# Antibody mutations at the surface of a VRR-NUC domain-containing protein

An arginine projected from a helix near the end of the target, a VRR-NUC domain-containing protein, and met both acidic and aromatic side chains of an antibody Fv. All structures and outcomes described here were computed from a structural model and, though plausible, have not been verified by measurement.

Target sequence: MTALQILSEMERQDRIRKAPSMPPNYIIATKFKDSSANELTKSIIKFIQLNGGQAERINTMGRVVDKRKKFKDVLGFTRTIGSVEWQKGTGTKGSADISATIKGRSVKIEVKFGKDVQSEAQRQYQESVERSGGIYYIAKDFESFYRWYNEQFS

Starting antibody: VH: QVQLVQSGAEVKKPGASVKVSCKGSGYTFTDYDIHWVRQAPGQRLEWIGEIRTKKGNPYYNQKFKGRVTLTVDISASTAYMELSSLRSEDTAVYYCARSDADSLLYLRLDVWGQGTLVTVSS VL: DVVMTQSPLSLPVTPGEPASISCRSSQSLVKKFGYTTLNWYLQKPGQSPQLLIYGASNRFSGVPDRFSGSGSGTDFTLKISRVEAEDVGVYYCMQYLKFRGTFGQGTKVEIK

Numbering is sequential along each chain, and antibody residues are labelled heavy or light. The arginine, target R147, paired with heavy E50 and lay against heavy Y59 and light F99. The target's acidic D141, E143 and E151 faced basic antibody residues, while its N-terminal segment met heavy CDR-H3 and light CDR-L1.

## Heavy Y59->L

Against the starting design, heavy Y59->L was predicted to bind far more weakly. The CDR-H2 tyrosine had rested on target R147 and hydrogen-bonded to target S144. The mutant could not be placed reliably, perhaps because leucine offers neither a flat ring for the arginine nor a hydroxyl.

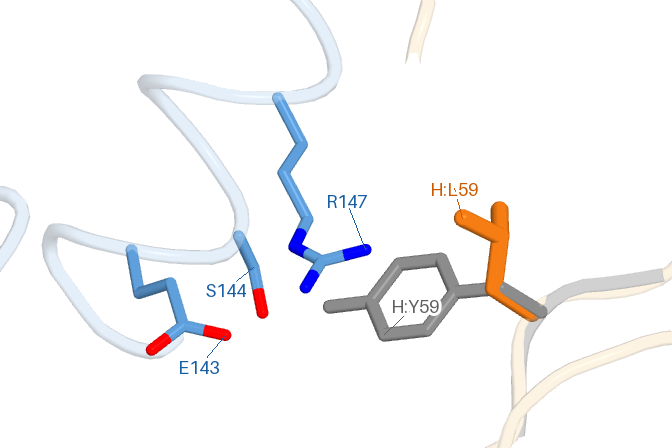
Heavy Y59->L is overlaid on the earlier pose, with the old side chain gray, the new one orange, and target E143, S144 and R147 blue. The close-ups each come from a single predicted structure, whose polar contacts are dashed; the discussion ignores those that don't recur across predictions.

## Heavy Y59->F / light F33->M

Heavy Y59->F / light F33->M amounted to a large downgrade in predicted binding, with no dependable bound arrangement. The heavy mutation kept the ring but removed its hydroxyl. The light mutation put a flexible chain where a CDR-L1 ring had covered target M1, I6, E9, M10 and Q13. Either loss could have been responsible.

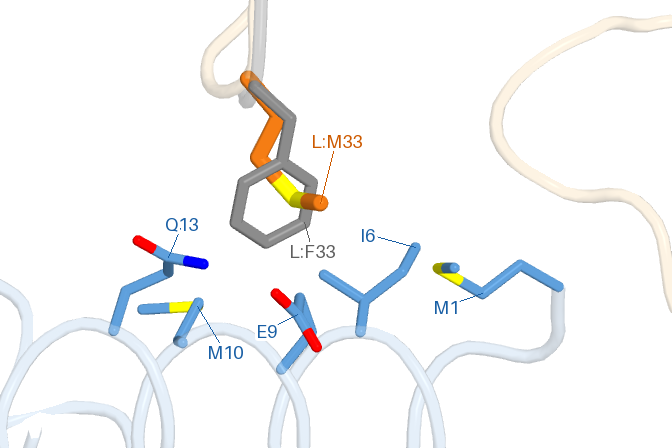
Light F33->M is shown with target M1, I6, E9, M10 and Q13.

## Heavy R52->G / light R100->H

The mutant heavy R52->G / light R100->H was predicted to be strongly affinity-lowering. Heavy R52 in CDR-H2 had formed a salt bridge with target E143, as had light R100 in CDR-L3 with target E151. Glycine and a mostly neutral histidine probably could not replace those charges, and the mutant's placement was uncertain.

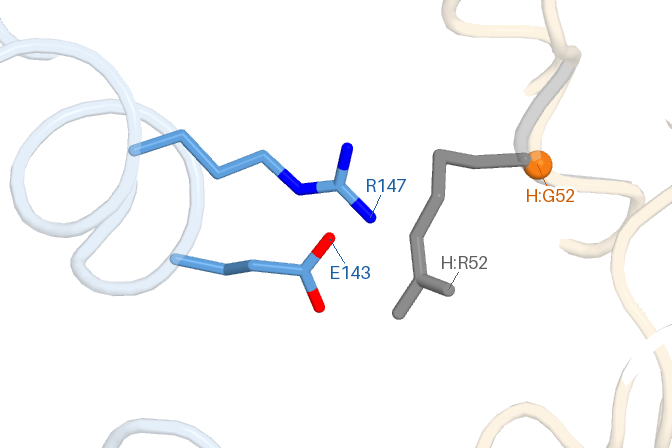
Heavy R52->G is overlaid on the earlier pose beside target E143 and R147.

## Heavy S103->D

With heavy S103->D in place, the antibody was predicted to outbind the starting design. Serine and aspartate at this CDR-H3 position both only grazed target M1, so the contacts did not explain the gain. This mutant became the best design so far.

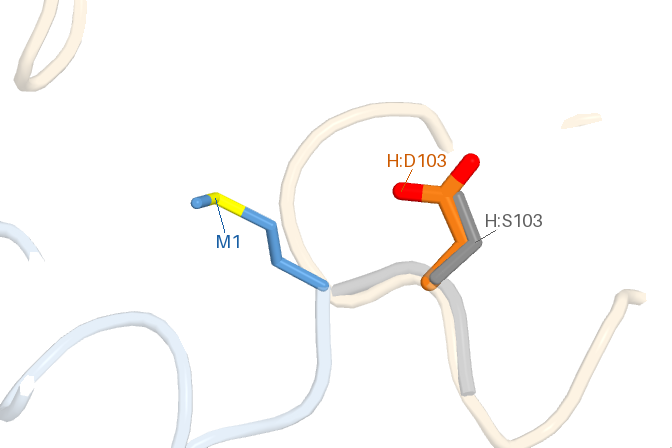
Heavy S103->D is shown beside target M1.

## Heavy D102->W / light K31->F / light R100->L

Heavy D102->W / light K31->F / light R100->L loosened the modelled hold relative to the best design so far. In CDR-H3, tryptophan kept the backbone hydrogen bond to target M1 and still lay against target T2, but lost the backbone bond to T2. Light F31 settled against target Y146 and N150, where lysine had only brushed Y146, while light L100 gave up the salt bridge to target E151. The polar losses may have outweighed the added packing, and none of the mutations was kept.

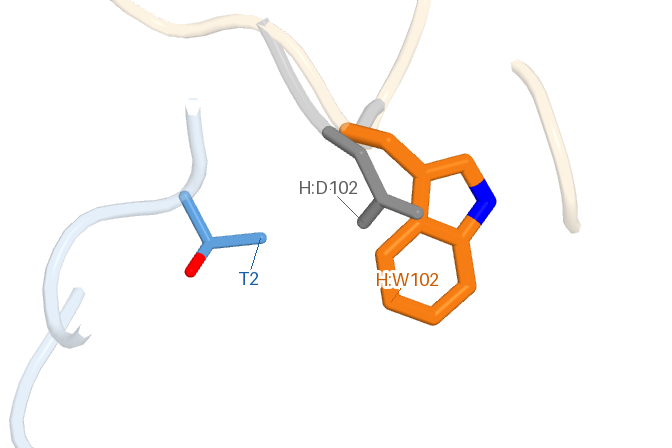
Heavy D102->W is shown beside target T2.

## Heavy D102->R / light F99->S

Heavy D102->R / light F99->S greatly underperformed the best design so far in predicted binding, and no reliable complex emerged. The heavy mutation reversed a charge beside the target's N-terminus. The light mutation removed a CDR-L3 ring from target Y146, R147 and N150, a surface serine was probably too small to cover. Their effects could not be separated.

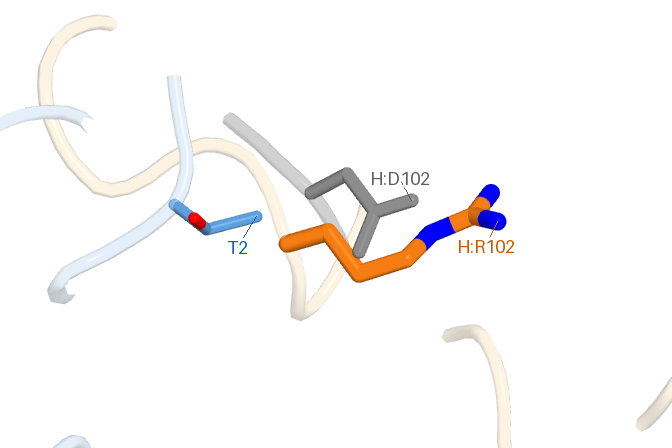
Heavy D102->R is shown beside target T2.

## Heavy Y59->D / heavy D103->Y

Compared with the best design so far, heavy Y59->D / heavy D103->Y gave much weaker computed binding and no trustworthy placement. In that design, heavy Y59 lay on target R147 without a steady hydrogen bond to target S144, and heavy D103 hardly reached target M1. As with the earlier leucine, loss of the ring was a plausible cause, although the favorable heavy D103 was also removed.

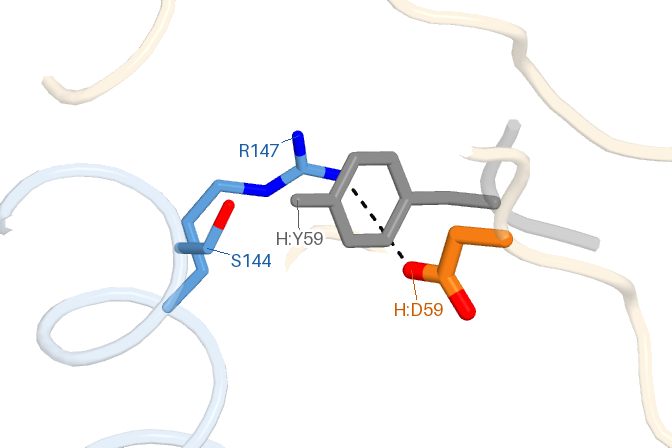
Heavy Y59->D is shown with target S144 and R147.

## Heavy R52->Y / heavy Y59->E / heavy D102->L

Heavy R52->Y / heavy Y59->E / heavy D102->L represented a severe downgrade to expected binding. The mutations removed the charge paired with target E143, the ring on target R147 and the aspartate against target T2. A more negative CDR-H2 may have suited the nearby target acids poorly, but the bound geometry was too uncertain to tell.

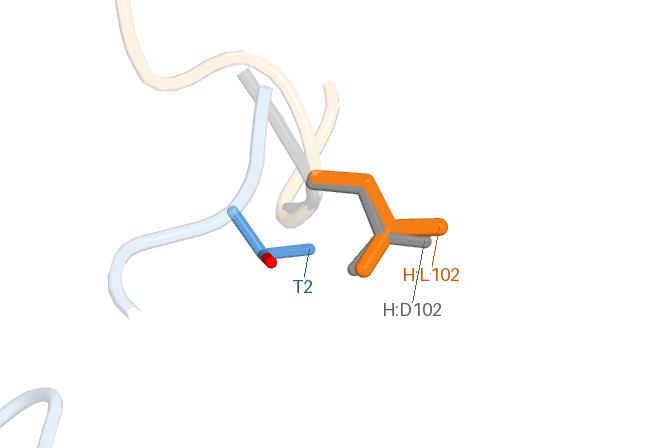
Heavy D102->L is overlaid on the earlier pose beside target T2.

## Heavy N57->I / light K98->N

The mutant heavy N57->I / light K98->N was computed to be affinity-enhancing. In CDR-H2, isoleucine surrendered a hydrogen bond to target S144 and only skimmed the surface, but heavy R52 now bonded to that serine and gained a salt bridge to target D141. In CDR-L3, lysine had lain against target S154 and bonded to its backbone; asparagine also hydrogen-bonded to S154 and rested on target N150.

The gain may therefore have come partly through an unmutated neighbor, though neither mutation was tested alone. Both were carried forward.

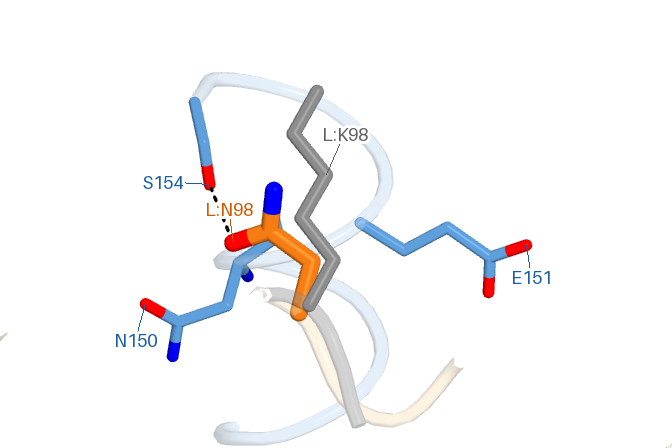
Light K98->N is shown with target N150, E151 and S154.

## Heavy R52->Y / light R100->F

With heavy R52->Y / light R100->F in place, the antibody was predicted to fall far short of the best design so far. The arginines had supplied salt bridges to target D141, E143 and E151. The mutant had no well-defined position on the target, which suggested that aromatic bulk could not stand in for charge at one or both sites.

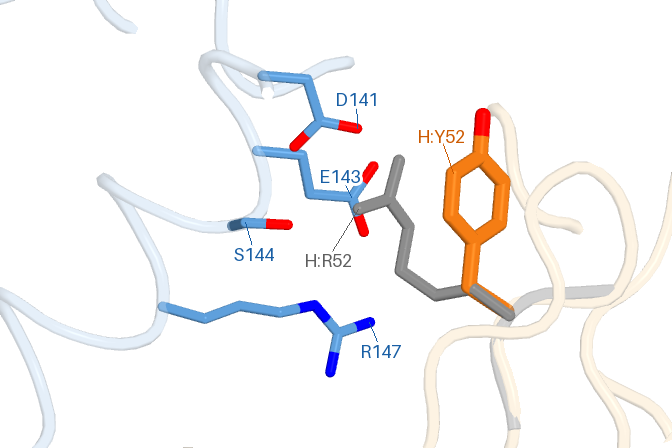
Heavy R52->Y is overlaid on the earlier pose with target D141, E143, S144 and R147.

## Light T37->S

Light T37->S left the modelled hold neither appreciably tighter nor looser. Neither residue at this CDR-L1 position touched the target consistently. Elsewhere, heavy R52 lost its close approach to the like-charged target R147, and light F99 lost contact with target N150, changes that may have offset each other. The best design so far was retained.

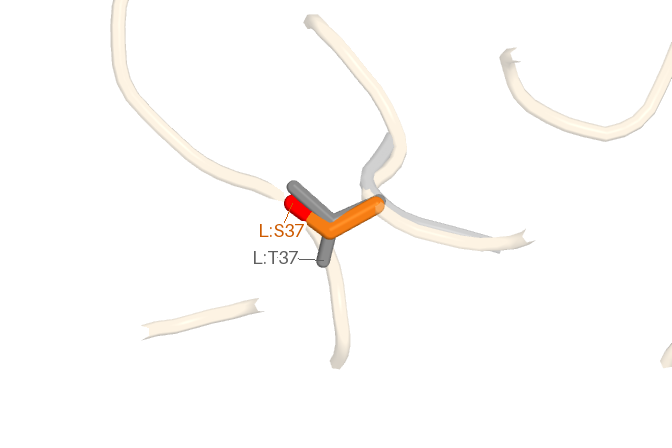
Light T37->S is shown with no target residue near enough to draw.

## Heavy E50->Y / heavy D102->M / light F99->D

On assessment, heavy E50->Y / heavy D102->M / light F99->D fell far below the best design so far in predicted binding and yielded no credible complex. Target R147 was deprived of both its CDR-H2 glutamate partner and the light-chain ring, while the side chain against target T2 also changed. Disrupting the arginine's surroundings was a likely cause, but no single mutation could be blamed.

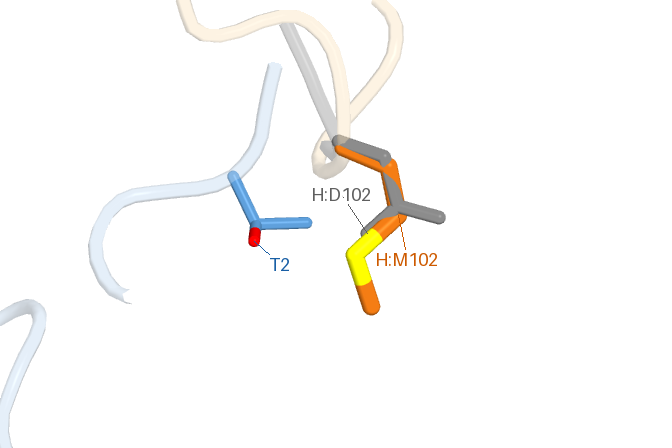
Heavy D102->M is overlaid on the earlier pose beside target T2.

## Heavy Y106->L / light K32->Q / light T37->S

Against the best design so far, heavy Y106->L / light K32->Q / light T37->S was predicted to bind more strongly. Light Q32 in CDR-L1 stayed against target M10 but lost the lysine's hydrogen bond to target N51. Heavy position 106 in CDR-H3 and light position 37 made no lasting target contact before or after.

Heavy R52 gained packing against target R147, so an indirect adjustment of the loops may have helped. The contacts did not identify which mutation mattered, and all three were carried forward.

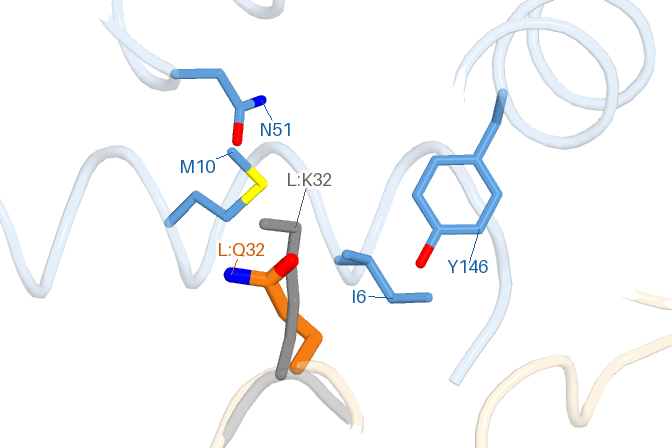
Light K32->Q is shown with target I6, M10, N51 and Y146.

## Heavy R52->W

Heavy R52->W was a large downgrade to modelled binding. The arginine had bridged target D141 and E143, hydrogen-bonded to target S144 and lain against target R147 despite their like charges. With tryptophan, the antibody could not be positioned with confidence. This single mutation suggested that the site depended on arginine's charge, reach and hydrogen-bond donors.

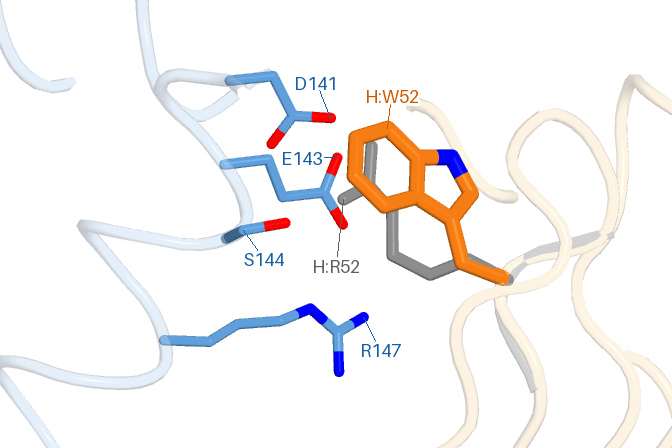
Heavy R52->W is overlaid on the earlier pose with target D141, E143, S144 and R147.

## Heavy T28->N / heavy K55->R

The mutant heavy T28->N / heavy K55->R was predicted to be affinity-preserving. Heavy position 28 in CDR-H1 had no stable target contact with either side chain. In CDR-H2, arginine kept the lysine's salt bridge to target D141 and added packing there, so either basic residue seemed adequate. The mutations were not carried forward.

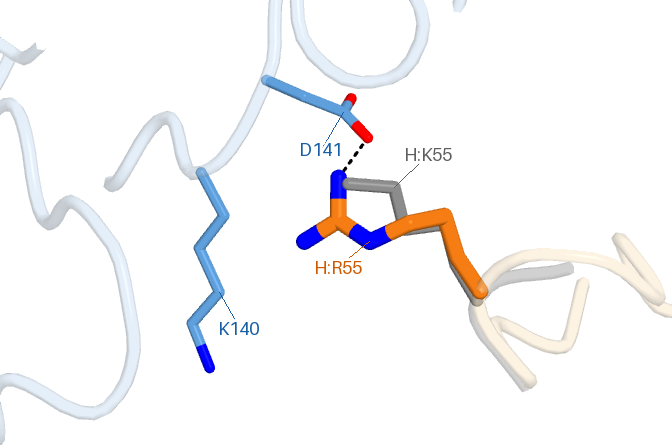
Heavy K55->R is shown with target K140 and D141.

## Heavy K55->R / heavy R108->L

Heavy K55->R / heavy R108->L made the computed hold looser than in the best design so far. Heavy R55 still paired with target D141, and heavy position 108 in CDR-H3 had no persistent target contact in either form. Yet salt bridges disappeared between heavy D33 and target R147 and between heavy R52 and target D141, as did a like-charge approach of heavy D33 to target E143.

Because heavy R55 had been tolerated in the preceding mutant, an indirect effect of losing heavy R108 was the likelier cause. Neither mutation was kept.

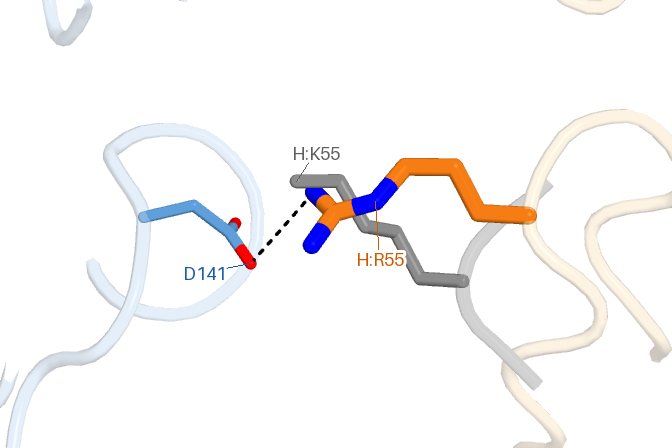
Heavy K55->R is shown beside target D141.

## The final design and the target's preferences

The best design overall carried heavy N57->I / heavy S103->D / heavy Y106->L / light K32->Q / light T37->S / light K98->N. It was predicted to bind far better than the start, with a confidently modelled interface.

Final antibody: VH: QVQLVQSGAEVKKPGASVKVSCKGSGYTFTDYDIHWVRQAPGQRLEWIGEIRTKKGIPYYNQKFKGRVTLTVDISASTAYMELSSLRSEDTAVYYCARSDADDLLLLRLDVWGQGTLVTVSS VL: DVVMTQSPLSLPVTPGEPASISCRSSQSLVKQFGYTSLNWYLQKPGQSPQLLIYGASNRFSGVPDRFSGSGSGTDFTLKISRVEAEDVGVYYCMQYLNFRGTFGQGTKVEIK

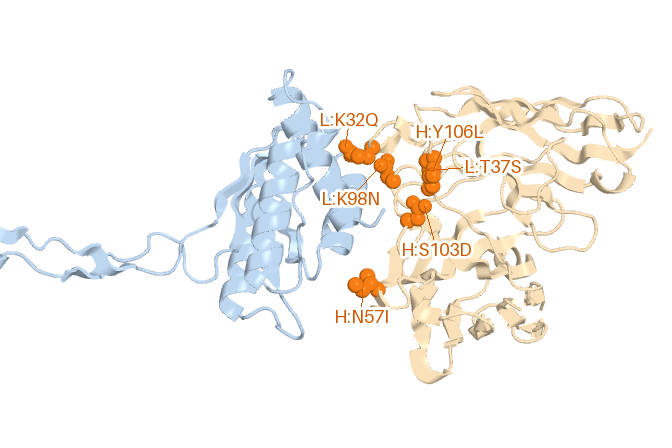
The whole final complex is shown with the target pale blue, the antibody pale orange, and side chains differing from the start as orange spheres.

The predictions favored surrounding target R147 with acids at heavy 33 and 50 and aromatic rings at heavy 59 and light 99. They favored positive partners for the target's acids: arginine at heavy 52 for D141 and E143, lysine or arginine at heavy 55 for D141, and arginine at light 100 for E151. The evidence was clearest for heavy R52 and Y59, each of which was mutated alone.

At the target's N-terminus, the favored design made backbone hydrogen bonds through heavy D102 and L104 and supplied nonpolar cover through heavy L104, heavy L105 and light F33. Aspartate was preferred to serine at heavy 103, despite scant contact.

The predictions argued against exchanging the interface arginines for neutral side chains, replacing the contacting rings with aliphatic or polar ones, and assuming that a residue without target contacts, such as heavy R108, could be changed freely.